Designing a minibinder against a methyltransferase type 11 domain-containing protein

Our target is a methyltransferase type 11 domain-containing protein from the Terrabacteria group.

Target sequence: MIHSPLLPYTEESFDAVFLFAVLTCIPHDEDQHVLIDELIRVLKPGGILYISDLELQGDERNRDRYDLFQQKYGVYGVFETGDGAVCRHHPMEWLGSLVSSCELLATEKVEVVTMNGNHSQAVQLLARKSLTEDR

Starting minibinder: MRKGIEEILDILKKFAKSVKVEPYEIYSSNGKKYDAVIFHARLEENGEKEALELWREFSNIEEEYIEELEEEN

The predicted pose of the binder on its target:
């Protein structure tokens, strides 16, 4: 749920935008699209969008909570933490679709260690906003 | 609170002319607030080449920076 989706910047203001663990805080597809579309708007043509975020995990603990909270949120990968935060882990295909108007330059998977010592998969995604084209 | 923000800025300053840090306020169903931070950069001339090499530096940081919120309880 995004309370301030419009950015206070004019279009084509920046050469690059970087997101670190931002999408995981935004559970709904439409809210992620609104944010990404705004970030693409404020990028100059040929500008760089870098996203690092969490992928769907394969272990039983994560699958169980994805299944449990899918009933409440309607999206596999969205779940609540014990302290009430709502988080989302993403299929790779979804992350790619969010930036489908861009040229996908590279993706990488990176293993991260959580605060509890668990190993999780993150994705690094690098995209370029289309060069100046009308429409 | 997020230590990784300063480390990210240190890397970005190597090739960015300016960086604006924009916090997003995300509210959970329990009313807890989480700050998500987005970095907006203007690059030095030829900074594109260095920006395209971000993986190599950020991969080392991301093992420490990406924080899973669900692991806090």
């Amino acid at each position: 749920m995004i309370h301030s989706p419009l950015l206070p910047y004019t279009e084509e203001s920046f050469d690059a935008v970087f997101l670190f663990a931002v999408l995981t805080c935004i559970p709904h597809d439409e809210d992620q699209h609104v944010l990404i579309d705004e970030l693409i708007r404020v990028l100059k043509p040929g500008g760089i969008l870098y996203i690092s975020d969490l992928e769907l995990q394969g272990d039983e603990r994560n699958r169980d909570r994805y299944d449990l909270f899918q009933q409440k949120y309607g999206v596999y990968g969205v779940f609540e933490t014990g302290d009430g935060a709502v988080c989302r882990h993403h299929p790779m295909e979804w992350l790619g679709s969010l930036v489908s108007s861009c040229e996908l330059l590279a993706t990488e998977k990176v293993e991260v260690v959580t605060m509890n010592g668990n190993h999780s998969q993150a994705v690094q995604l690098l995209a370029r906003k289309s060069l100046t084209e009308d429409r | 609170m997020r230590k990784g923000i300063e480390e990210i800025l240190d890397i970005l300053k190597k090739f960015a002319k300016s960086v604006k840090v924009e916090p997003y306020e995300i509210y959970s169903s329990n009313g807890k607030k989480y700050d998500a931070v987005i970095f907006h950069a203007r690059l030095e001339e030829n900074g594109e080449k260095e920006a395209l090499e971000l993986w190599r530096e950020f991969s080392n940081i991301e093992e420490e920076y990406i924080e899973e919120l669900e692991e806090e309880n």

Every structure and every change in binding we discuss is a prediction, not a measurement.

We begin with A41K, in the binder's second strand, where the alanine's backbone hydrogen-bonds to target D15 and A16. Predicted affinity falls sharply. The variant cannot be placed on the target with any confidence, probably because a long, charged side chain fits poorly beside the paired backbones. The starting sequence remains our working design.

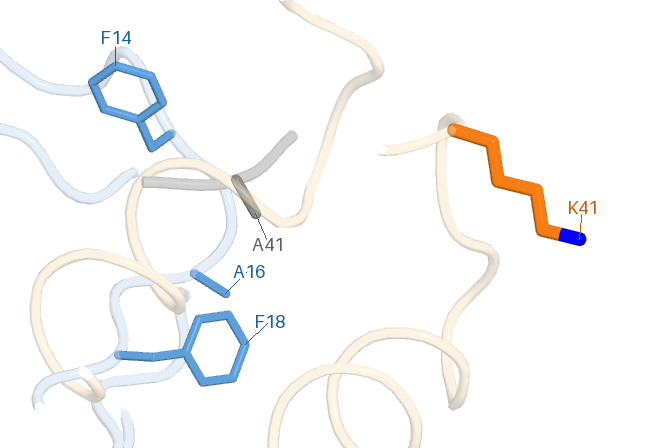
A41K near target F14, A16 and F18, with the variant laid onto the earlier pose, the old side chain gray, the new one orange and target residues blue. The close-ups each come from a single predicted structure, whose polar contacts are dashed; only those that persist from model to model count as bonds in the text.

The second round pairs S29K with L52R. Binder S29, in a loop, only grazes the target, while L52, in the second helix, rests against target I48 and L126. The pair ranks lower and is dropped. The lysine brushes G84, and the arginine keeps L126 but loses I48. A charge on that hydrophobic patch is a plausible cause, though we cannot separate the two substitutions.

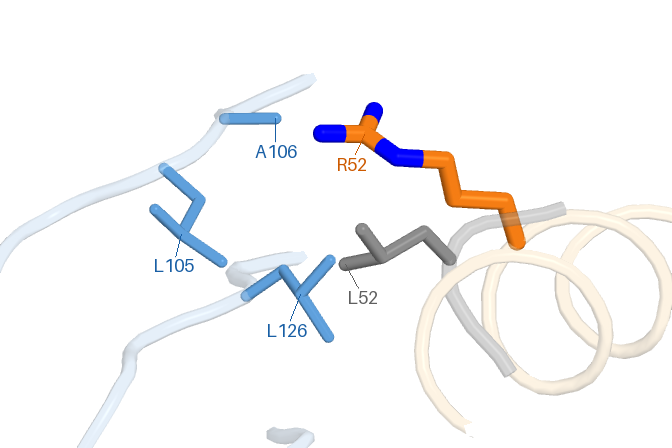
L52R with target L105, A106 and L126, the old binder laid onto the new pose.

Next come S28T and N46P. The binder's first-strand S28 touches target A85, and loop residue N46 has no lasting contact. Together they are predicted to be harmless, but bring no gain and are not kept. The threonine grazes target V86 and the proline settles against D15, apparently adding little overall.

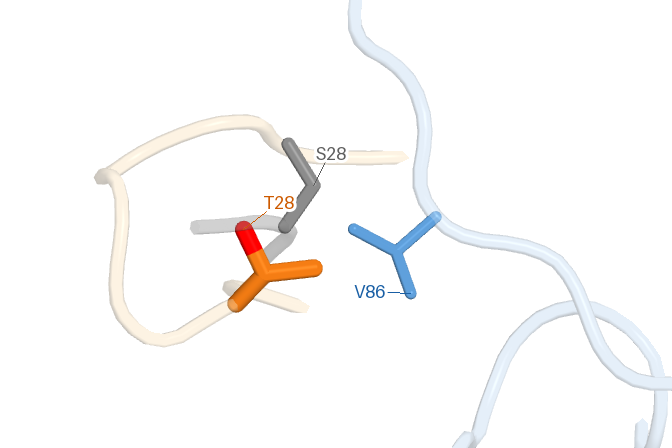
S28T with target V86, the old binder laid onto the new pose.

Now consider I38M, in the binder's second strand, where isoleucine lies against target L19, L35 and L39. This is predicted to be severely damaging, and we discard it. Methionine reaches the same residues, so the local contacts don't explain the drop. Perhaps the stiffer, branched isoleucine supports the strand and fits this hydrophobic site better.

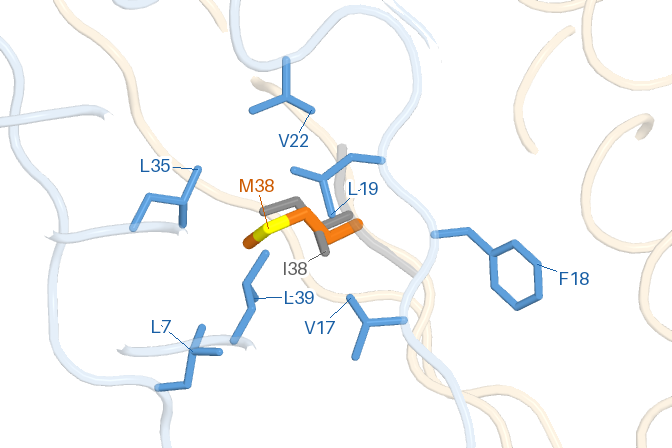
I38M among target residues including L19, L35 and L39.

Round five combines H40L with N46P. Binder H40, on the second strand, sits against target Y9, F14 and V17, while N46 has no steady partner. The variant ranks higher and becomes the working design. Leucine keeps the histidine's neighbors, proline again meets D15, and binder A51 now touches target I48. A nonpolar side chain plausibly suits that aromatic and aliphatic cluster better than histidine. The proline's earlier neutral showing also points toward leucine, but neither is tested alone.

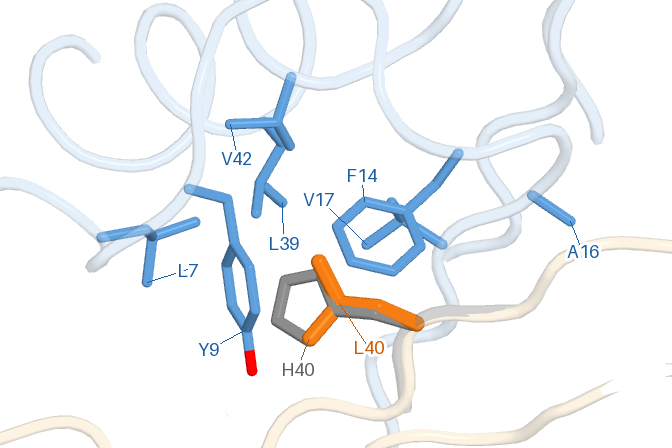
H40L among target residues including Y9, F14 and V17.

From there we try L12F and E70Q. Binder L12, in the first helix, contacts target F18, and E70, in the C-terminal tail, now lies against T114. Predicted affinity hardly moves, so neither is adopted. Phenylalanine still meets F18, while glutamine moves to target A85 and C87. The tail seems able to trade one resting place for another.

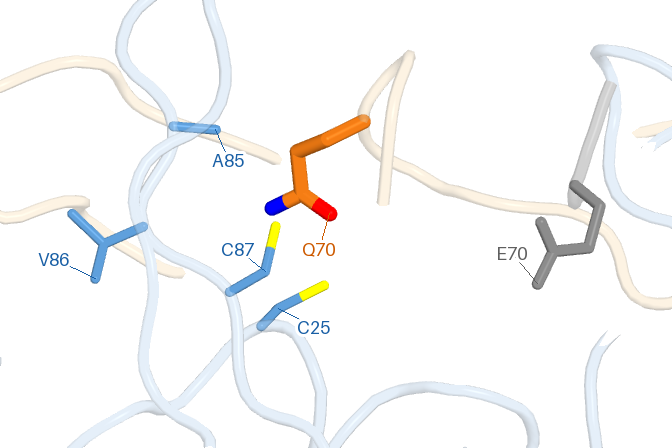
E70Q with target C25, A85, V86 and C87, the old binder laid onto the new pose.

Round seven brings N30A and F39L. The binder's loop residue N30 skims target V86, while second-strand F39 pairs its backbone with F18 and presses against F18 and F20. The substitutions are predicted to be tolerated, with no advantage, and we leave them behind. Alanine grazes D83, and leucine preserves both the pairing and the packing, suggesting that position 39 need not be aromatic.

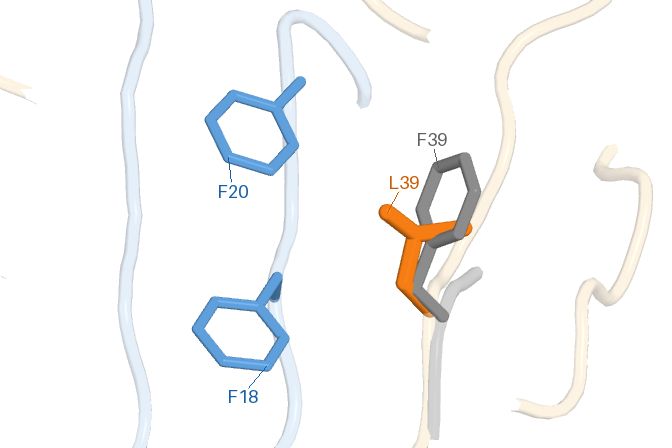
F39L with target F18 and F20.

Then we have L54I, in the binder's second helix, where leucine touches target F18. Predicted affinity rises, and the isoleucine joins the working design. It also touches F18, while farther away binder E67 picks up target V113. Its different branching may fit the ring more snugly, but the contacts alone offer no clear explanation.

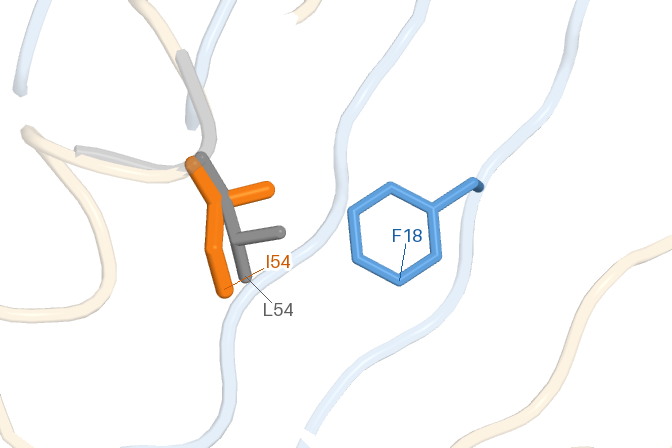
Binder L54I with target F18.

The ninth round joins S28T to L69F. Binder S28 now has no stable contact, and L69, in the tail, leans on target A21. The variant ranks about level and is set aside. Threonine gains target V86 and phenylalanine stays on A21, so the larger ring seems to find little extra to hold.

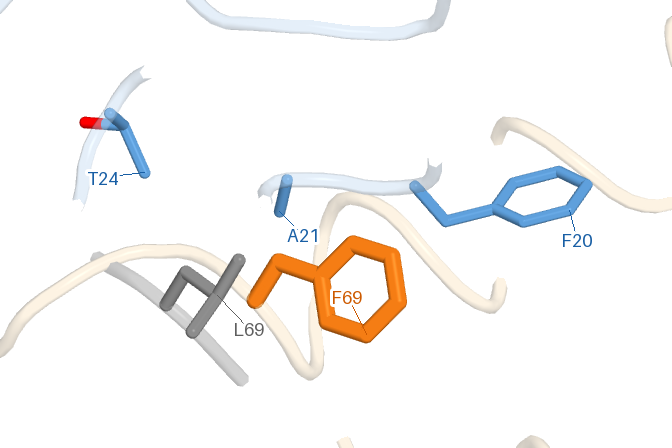
L69F with target F20, A21 and T24.

We turn to S29K with A36G. Binder S29 is not steadily engaged, whereas second-strand A36 rests on target V22. This pair is predicted to be harmless, though it earns no place in the working design. Lysine skims G84, and glycine only brushes F20, A21 and V22. The pose shifts, however: binder V37 pairs its backbone with target F20 and binder Y24 reaches V22, which may compensate for the missing methyl group.

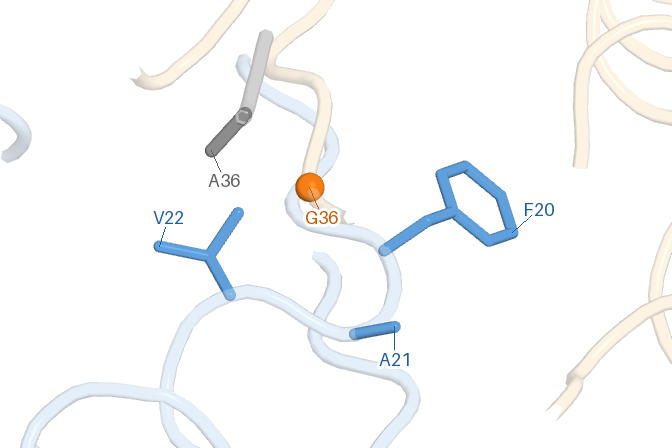
A36G with target F20, A21 and V22.

Round eleven makes I66L in the binder's tail, where isoleucine contacts the target's L54 and V112. Predicted affinity is essentially unchanged, and isoleucine stays. Leucine retains only V112, and binder E62 loses its hydrogen bond to target Q124. Neither lost contact appears essential.

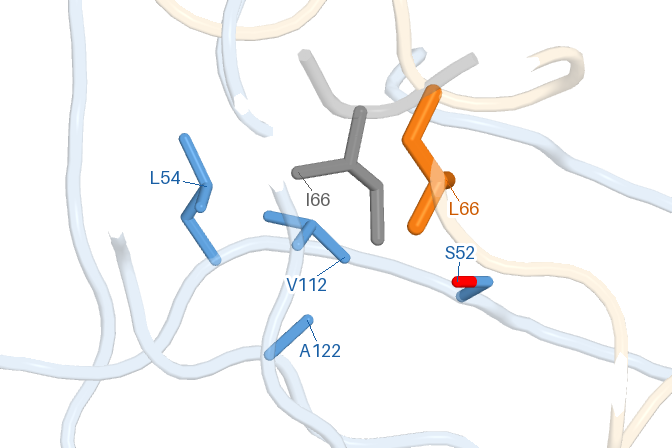
I66L with target S52, L54, V112 and A122.

Next we combine A41F with E67K. Binder A41 pairs through its backbone with target D15 and A16, and the tail's E67 lies against V113 and T114. The variant ranks far lower and is rejected. Phenylalanine keeps the pairing and adds packing against A16 and F18, but binder L12 and L43 lose those same residues, F18 and A16 respectively. The lysine holds no steady contact. Recalling A41K, we suspect crowding at position 41, although the charge reversal at 67 could contribute.

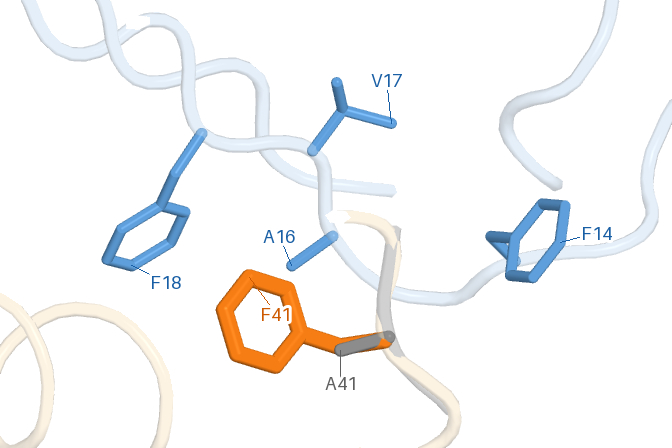
A41F with target F14, A16, V17 and F18.

Round thirteen introduces E62P and E70T. Just beyond the binder's second helix, E62 hydrogen-bonds to target Y50, S52 and Q124 and also touches F20. Binder E70 rests on T114 and hydrogen-bonds to S120. The pair is predicted to be advantageous, and both go into the working design. Proline makes no lasting contact, while threonine hydrogen-bonds to target D83 and touches A85. The backbones of binder F58 and E72 gain hydrogen bonds to target Q124 and R65, respectively. Proline may help redirect the tail, with threonine anchoring it, and the glutamate's bonds may scarcely have repaid the cost of taking its charge out of water. We cannot credit either substitution alone.

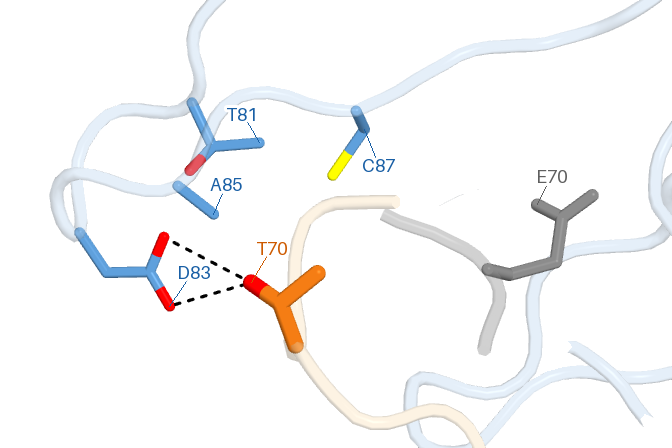
E70T with target T81, D83, A85 and C87, the old binder laid onto the new pose.

Now we try A41V, again replacing the binder alanine paired with target D15 and A16. It is predicted to be tolerated, without benefit, so alanine stays. Valine preserves the pairing and touches A16 and F18, while binder T70 loses D83 and A85. This site seems to have room for a small branched side chain, but not for lysine or, probably, phenylalanine.

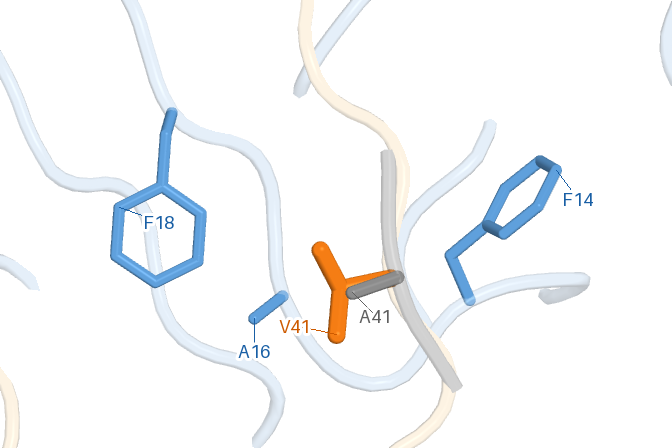
A41V with target F14, A16 and F18.

In round fifteen the substitutions are R42P and T70E. The binder's second-strand R42 hydrogen-bonds to the backbone of target S13 and lies against F14, while T70 holds D83 and A85. Predicted affinity falls, and we keep neither. Proline, generally a poor strand residue, only grazes F14 and D15. Glutamate forms a salt bridge with target R65 and hydrogen bonds with H89 and N116, but binder E72 loses R65 and T81. Either the weaker strand contact or the rearranged tail could be responsible.

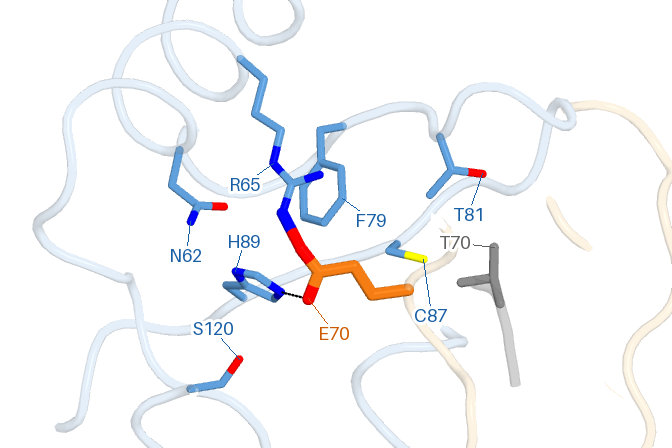
T70E with target residues including R65, F79 and H89, the old binder laid onto the new pose.

Another round pairs S28T with T70E. Binder S28 skims target V86, and T70 again starts on D83 and A85. This combination is predicted to be harmful and is not carried forward. The new threonine packs against V86, the glutamate merely brushes T81 and M115, and binder E72 again loses R65 and T81. Since S28T has appeared in neutral pairs before, suspicion falls on the glutamate, whose negative charge would be ill suited to the spot beside D83.

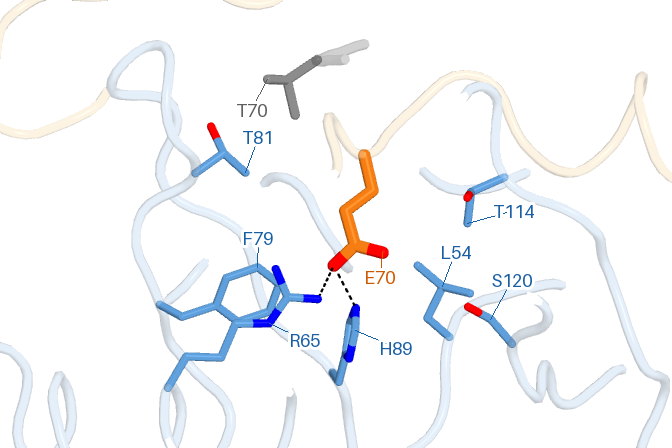
T70E with target residues including R65, T81 and T114, the old binder laid onto the new pose.

Round seventeen makes R42M, replacing the binder arginine that bonds to the target's S13 backbone and rests on F14. The variant ranks about the same, and arginine stays. Methionine gives up the hydrogen bond but lies against F14 and D15, suggesting that a long side chain can serve here without a charge.

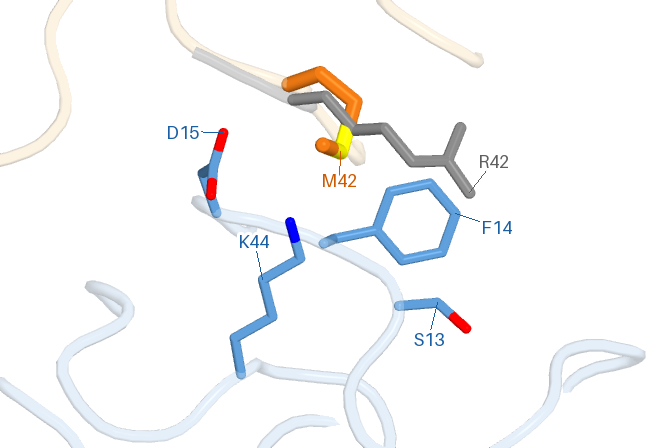
R42M with target S13, F14, D15 and K44.

The best design overall is therefore the one from round thirteen, carrying H40L, N46P, L54I, E62P and E70T. It ranks far higher than the starting design, and its interface is predicted with confidence.

Final minibinder: MRKGIEEILDILKKFAKSVKVEPYEIYSSNGKKYDAVIFLARLEEPGEKEALEIWREFSNIPEEYIEELTEEN

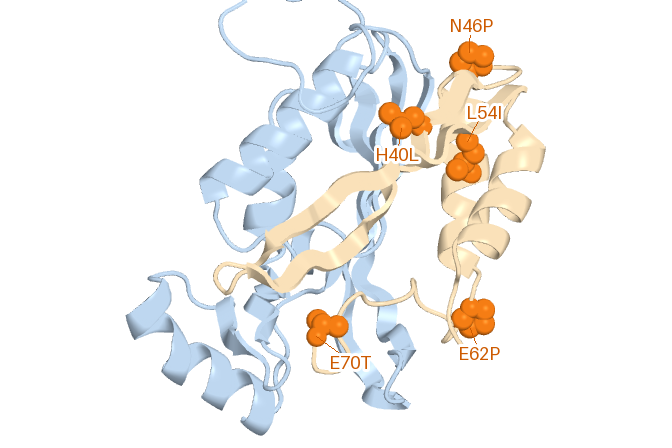
The whole final complex, with the target pale blue, the binder pale orange and side chains that differ from the start as orange spheres.

So what does this target want? The predictions favor a binder strand, spanning positions 39 to 43, that pairs with the target's backbone at D15, A16 and F18. Along it they favor isoleucine at 38 against target L19 and L39, phenylalanine or leucine at 39, leucine at 40 against Y9, F14 and V17, a small residue at 41, and arginine or methionine at 42.

The binder's second helix supplies a hydrophobic face. Isoleucine is preferred to leucine at 54, against target F18. Binder W55 covers the surface around target Y50 and L126, and F58 meets F18, F20 and Y50, although neither is varied here. The predictions also favor proline at 62 together with threonine at 70, beside target D83.

They argue against methionine at 38 and lysine at 41 and, less certainly because these came in pairs, against phenylalanine at 41, proline at 42, arginine at 52 and a return to glutamate at 70.